The target is a Mop domain-containing protein from Flavobacterium.

Target sequence: MNVLQGIITEIKSHEGLSLVKVKANDFVFSSIVLDTPETAGYLKLDNVVKIIFKETEVIISTALNPNISIQNQLLCRVESIKKGVILSQVTLMAGKQTIESIITTNACEQLALHENDNVMALIKTNEVSLSAHD

Starting nanobody: EVQLQASGGGLVQAGGSLRLSCAASGSINSMYVFAWYRQSPGKERELVAKSLTGRKIYADSVKGRFTISNDAAKNTVDLQMNSLKPEDTAVYYCNANVYEQVDGRVYKYDVWGQGTQVTVSS

Computed backbone of the complex, before any changes:
Amino acid sequence: MNVLQGIITEIKSHEGLSLVKVKANDFVFSSIVLDTPETAGYLKLDNVVKIIFKETEVIISTALNPNISIQNQLLCRVESIKKGVILSQVTLMAGKQTIESIITTNACEQLALHENDNVMALIKTNEVSLSAHD
Amino acid sequence: EVQLQASGGGLVQAGGSLRLSCAASGSINSMYVFAWYRQSPGKERELVAKSLTGRKIYADSVKGRFTISNDAAKNTVDLQMNSLKPEDTAVYYCNANVYEQVDGRVYKYDVWGQGTQVTVSS
């Protein structure tokens, strides 16, 4: 689980669904949640929240401006790579924060990933969860 | 805006060593690809060493004698120059390709440091 801390900067709600923007340092995350400000008290502008997403949902692109519908795009540097037989764990540095990605070892090799590579981390809005910070 | 500060030049005897250093100052969300270039009087600026992501490229004339190293956490790049020759006399420039993300979009631009003179006496 990747867990970051951020501040809610925008909430757009419709029919029990909210699109929430959360600023974490120099990054703005978009998250789709099945809550509204009326159903979840933590959904307020300027509230501190946890930004949560699975390592298996972090896609890596070697193109730094990919033409793709994924809204969460973070410029990262590859910090380390742990290659397994089937799966590889890639540690990415996004600003001063660490993000973990799990991809197949085949994908890691096809991308020719190396330490210190500049890459884009991609996370779909529906794969980003928010929780109250306590 | 990113700025580069280079240091470490000077006068050295042939066979000696120098270490050049370059520090990048700028936004914490910027990523850098550092290089060292040099220019002798009457010649075009030439690549000496480049620290690509996970790889290093050296000019043939310096392979085995010069080593480029970078510290991504400190945004610095060094050039260790060993077994110096009079032919290495030049103004040395650090360069960075800067990748900066602004409102989700990545921009790329070049930045050059001020040159530092290296003089190798026989």

Residues are numbered sequentially along each chain. All structures and outcomes here come from computer prediction, not experiment.

## Design 1

T53V in CDR2 accompanies Y99F in CDR3. T53 rests on the target's N116 and hydrogen-bonds to its D117, while Y99 lies against its L64. Is this variant predicted to hold on as well as the starting nanobody?

Result: No, less well. No reliable pose emerges. Each mutation removes a hydroxyl, and losing the one that bonds to D117 may matter.

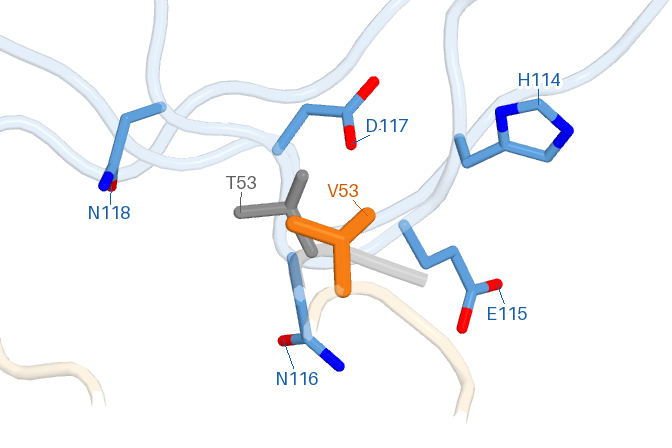
T53V near target N116 and D117, with the old side chain gray, the new one orange and the target's residues blue. Each close-up shows one of several predicted models, with close polar atoms joined by dashes; the discussion ignores those that don't recur across predictions.

## Design 2

E100D and V106P both alter CDR3. E100 grazes the target's L75, while V106 contacts its L64 and L75 and makes a backbone hydrogen bond to its N65. Is weaker binding expected?

Result: Yes, weaker. The complex cannot be placed with confidence. Proline restricts the backbone and lacks an amide hydrogen, so it is the likelier cause, though not tested alone.

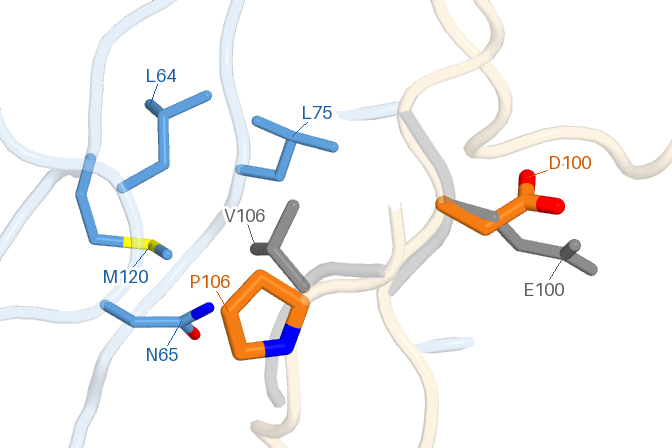
V106P and E100D laid onto the earlier pose, near target L64, N65 and L75.

## Design 3

T53S removes a methyl group beside the target's D117, and V106I adds one beside its L64 and L75. What is the predicted effect on binding?

Result: Improvement, making this the current lead. The pose shifts. S53 meets the target's T62 and D117 and hydrogen-bonds to its N118 backbone, while I106 reaches its N65, L75 and M120. Binder Q101 gains contact with target F27, though binder G54 loses a backbone bond to target E115. The longer isoleucine may suit this largely hydrophobic patch.

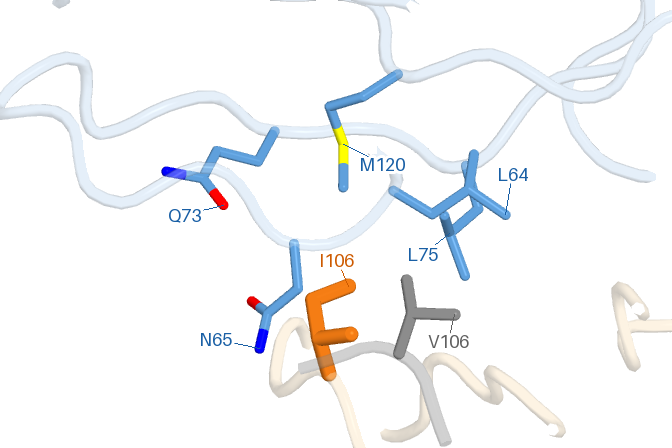
V106I near target N65, L75 and M120.

## Design 4

S53T restores threonine where serine touches the target's T62, D117 and N118. Does the modelled grip match the current lead's?

Result: Yes, and it is even better, so this becomes the current lead. T53 keeps those contacts, and framework residue A72 gains a backbone hydrogen bond to the target's R77. The methyl may steady the hydroxyl's position. Only V106I now differs from the start, so it earns credit for the overall gain so far.

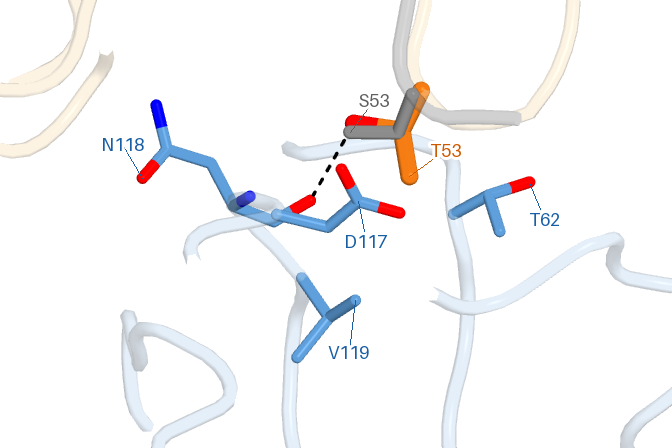
S53T near target T62, D117 and N118.

## Design 5

Y32T in CDR1 is paired with T53S. Y32 only brushes the target's N118, while T53 bonds to that residue's backbone and rests on target T62 and D117. Will predicted binding weaken?

Result: Yes, greatly. T32 makes no lasting contact, S53 retains only its hydrogen bond, and binder A72 loses target R77 and N116. Serine already ranks below threonine here, and the missing ring at 32 may further unsettle CDR1.

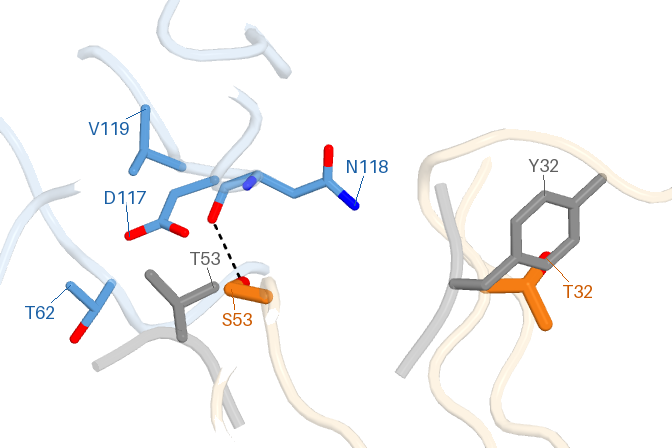
T53S and Y32T near target T62, D117 and N118.

## Design 6

G54Y and Q101V come together. G54 in CDR2 skims the target's L111 and A112. Q101 in CDR3 lies against its F27 and L75 and hydrogen-bonds to the backbone of its Q73 and L75. How does computed binding respond?

Result: A steep decline, with no dependable pose. Valine cannot make glutamine's side-chain bonds to that strand, and tyrosine may not fit in glycine's place. Either could be responsible.

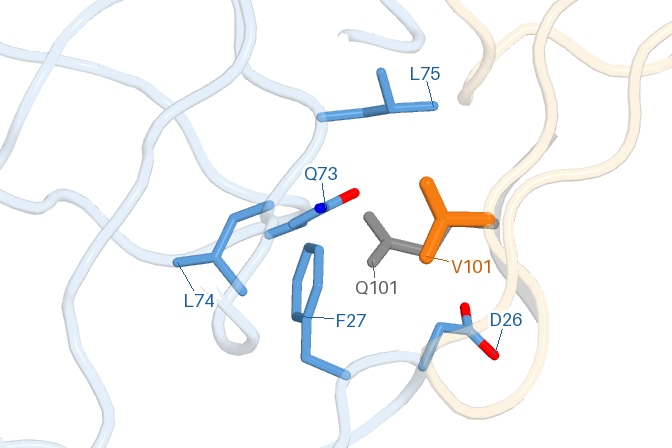
Q101V laid onto the earlier pose, near target F27, Q73 and L75.

## Design 7

M31W enlarges a CDR1 residue that sits on the target's L75, C76 and N118. Is the variant expected to hold on as well as before?

Result: No, less well. W31 keeps all three partners and adds a hydrogen bond to the target's C76 backbone, while binder Y32 gains a backbone bond to target N118. These contacts do not explain the decline, though the double ring may be too bulky.

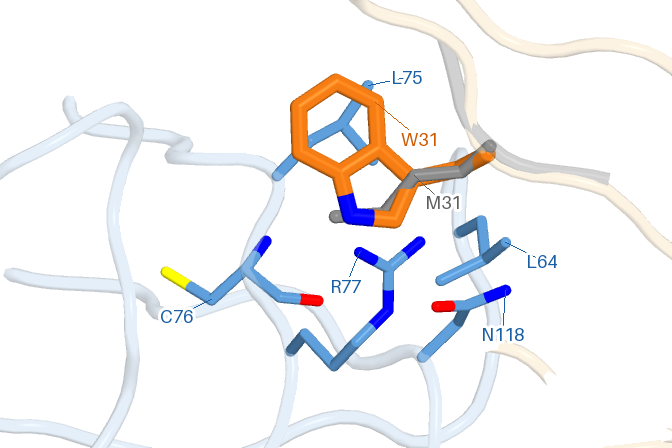
M31W near target L75, C76 and N118.

## Design 8

Y99R replaces the CDR3 ring lying against L64 and N65 in a target loop. Is the target predicted to be bound less tightly?

Result: Yes, much less tightly. R99 touches only L64, and binder A72 loses its bond to target R77. A flexible, charged side chain probably covers this loop less well than a flat ring.

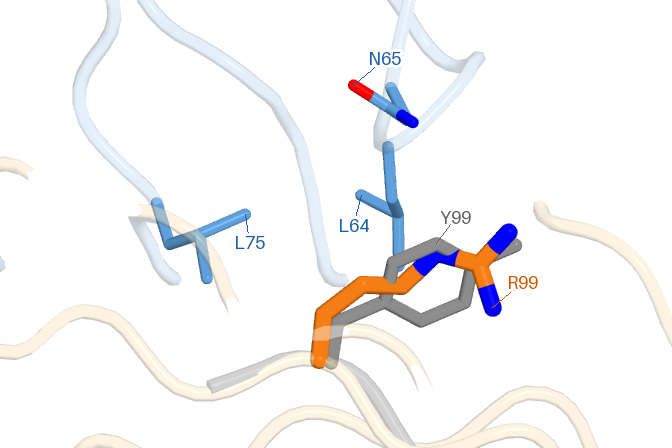
Y99R near target L64 and N65.

## Design 9

M31S and Q101K change two residues that touch the target's L75. M31 also meets its C76 and N118, and Q101 bonds to its strand backbone. What happens to predicted binding?

Result: A large decline, and the pose is uncertain. Serine offers little hydrophobic surface, while lysine cannot both donate and accept hydrogen bonds as glutamine does. Their effects cannot be separated.

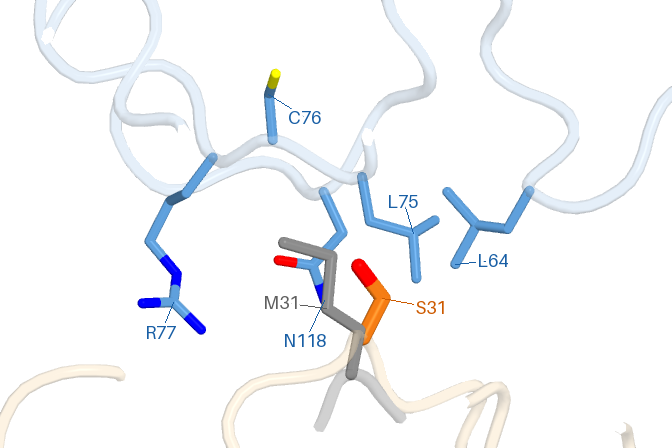
M31S laid onto the earlier pose, near target L75, C76 and N118.

## Design 10

M31I puts a branched side chain where methionine rests on the target's L75, C76 and N118. Does the modelled hold remain as good?

Result: No, it is far poorer. I31 merely grazes N118, and binder Y99 loses target N65. Isoleucine is shorter and branches next to the backbone, so it probably cannot reach the strand despite being hydrophobic.

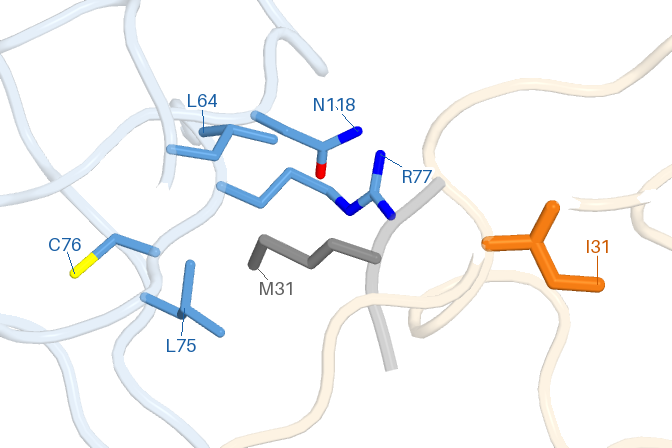
M31I near target L75, C76 and N118.

## Design 11

G104F and I106L both fall in CDR3. G104 forms a backbone-to-backbone hydrogen bond with the target's D26, and I106 leans on its M120. Should we expect looser binding?

Result: Yes, far looser, and no trustworthy pose appears. The loop may need glycine's small size and flexibility at 104, although leucine's different branching could also contribute.

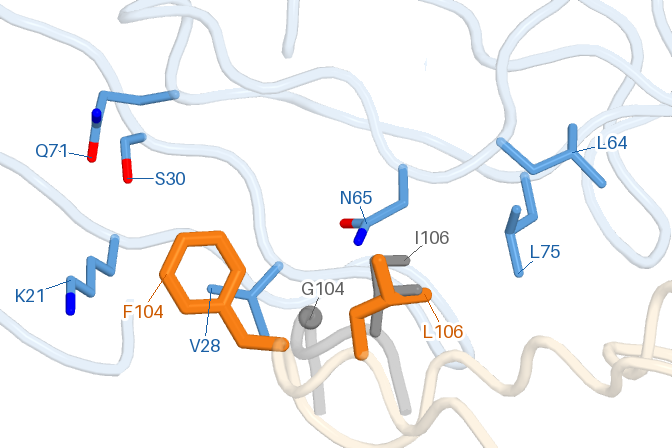
I106L and G104F near target V28, L64, N65 and L75.

## Design 12

T53V and G54L alter neighbors in CDR2. T53 hydrogen-bonds to the target's N118 backbone, and G54 lightly touches its L111 and A112. What is the computed consequence for binding?

Result: A sharp decline, without a reliable pose. Valine mimics threonine's shape but lacks its hydroxyl, and leucine may crowd position 54. Neither is tested alone.

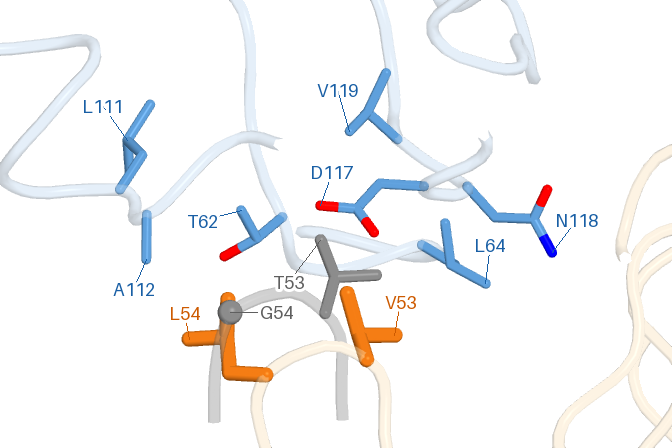
T53V and G54L near target L111, A112, D117 and N118.

## Design 13

D103R reverses a charge in CDR3. D103 forms a salt bridge with the target's K23 and a backbone-to-backbone hydrogen bond with its D26. Is the variant predicted to hold on equally well?

Result: No, far less well. Its placement on the target is uncertain. Arginine probably turns attraction to K23 into repulsion.

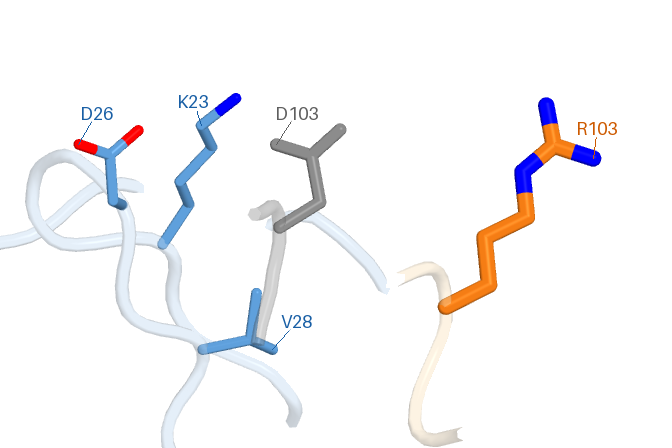
D103R laid onto the earlier pose, near target K23 and D26.

## Design 14

Y32F removes a hydroxyl from the ring that brushes the target's N118, and D103E lengthens the acid paired with its K23. Will computed binding be weaker?

Result: No, about the same, and the current lead stays. F32 still brushes N118, and E103 keeps both the salt bridge and the bond to target D26, though binder A72 loses target N116. Keeping the ring and the charge appears sufficient.

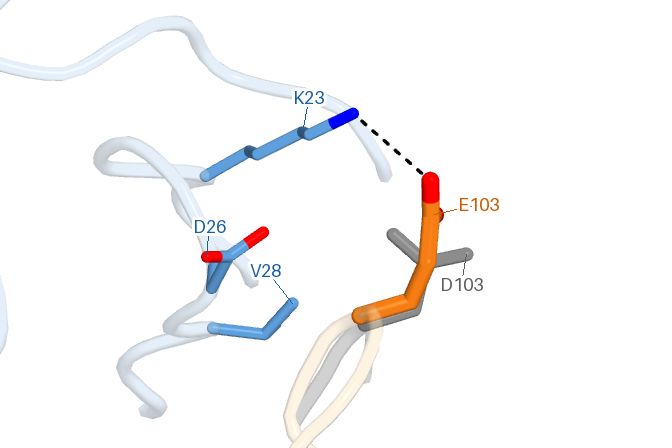
D103E near target K23 and D26.

## Design 15

I28D and M31F both change CDR1. I28 hardly reaches the target's K96, while M31 rests on its L75, C76 and N118. Which way does predicted binding move?

Result: Improvement, and both mutations enter the current lead. F31 keeps methionine's partners, while D28 has no stable contact. Binder I106 gains target N65, and binder A72 loses its bond to target R77. A single ring may offer more reach than isoleucine with less bulk than tryptophan, but D28 could also contribute.

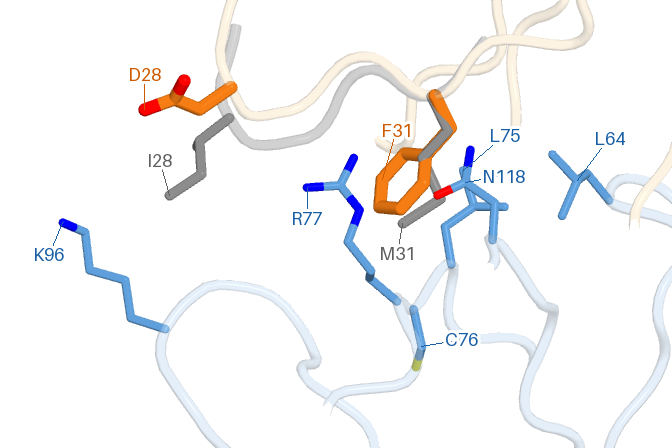
M31F and I28D near target L75, C76, K96 and N118.

## Design 16

T53S is combined with D103N. T53 touches the target's T62, D117 and N118, and D103 pairs with its K23 and D26. Is the modelled hold as good as the current lead's?

Result: No, it is weaker. S53 keeps threonine's contacts and N103 keeps the D26 bond, but the K23 salt bridge becomes a hydrogen bond. Losing the charge may hurt, although serine at 53 could explain the decline by itself.

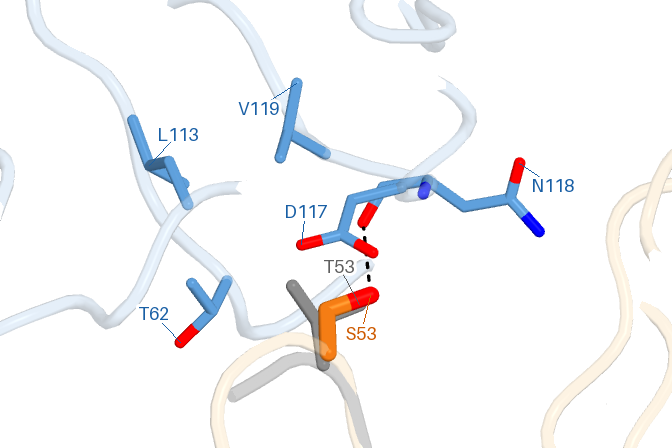
T53S near target T62, D117 and N118.

## Design 17

Y32G removes the ring beside the target's N118, and G104N replaces the glycine bonded to its D26. Is the target expected to be held less tightly?

Result: Yes, much less tightly. G32 makes a backbone bond to N118, but N104 loses D26 and only skims target K21 and V28. Binder D103 gains target V28, while binder A72 loses target N116. Either mutation may disturb its loop's shape.

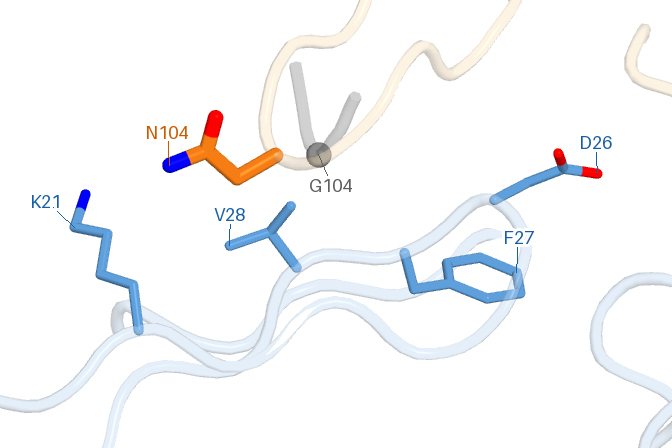
G104N near target K21, D26 and V28.

## What the target wants

The best overall is design 15, carrying I28D, M31F and V106I. It has a confidently modelled interface and far better predicted binding than the start.

Final nanobody: EVQLQASGGGLVQAGGSLRLSCAASGSDNSFYVFAWYRQSPGKERELVAKSLTGRKIYADSVKGRFTISNDAAKNTVDLQMNSLKPEDTAVYYCNANVYEQVDGRIYKYDVWGQGTQVTVSS

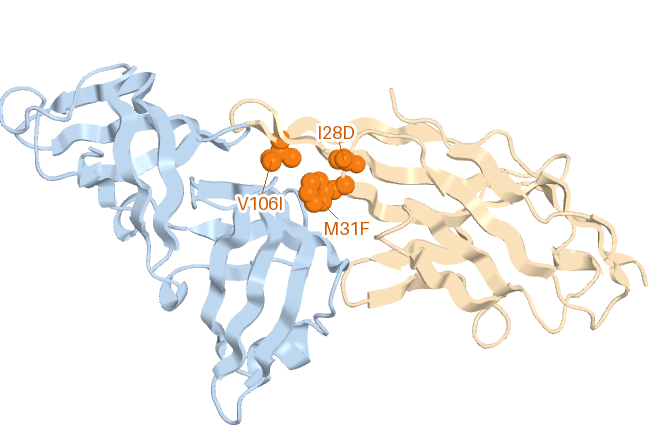
The final complex, with the target pale blue, the binder pale orange and side chains that differ from the start as orange spheres.

The predictions favor phenylalanine, or otherwise methionine, at binder position 31 against target L75, C76 and N118. In CDR2 they favor threonine at 53, hydrogen-bonded to the target's N118 backbone. In CDR3 they favor tyrosine at 99 against the target's L64 and N65, glutamine at 101 for its Q73 and L75 backbone, an acid at 103 for its K23, and isoleucine at 106 against its N65 and M120.

The predictions disfavor isoleucine or tryptophan at 31, serine at 53, and arginine at 99 or 103. Evidence from paired mutations, which is less certain, also supports keeping a ring at 32 and glycine at 54 and 104, and avoiding valine at 53, valine or lysine at 101, and proline or leucine at 106.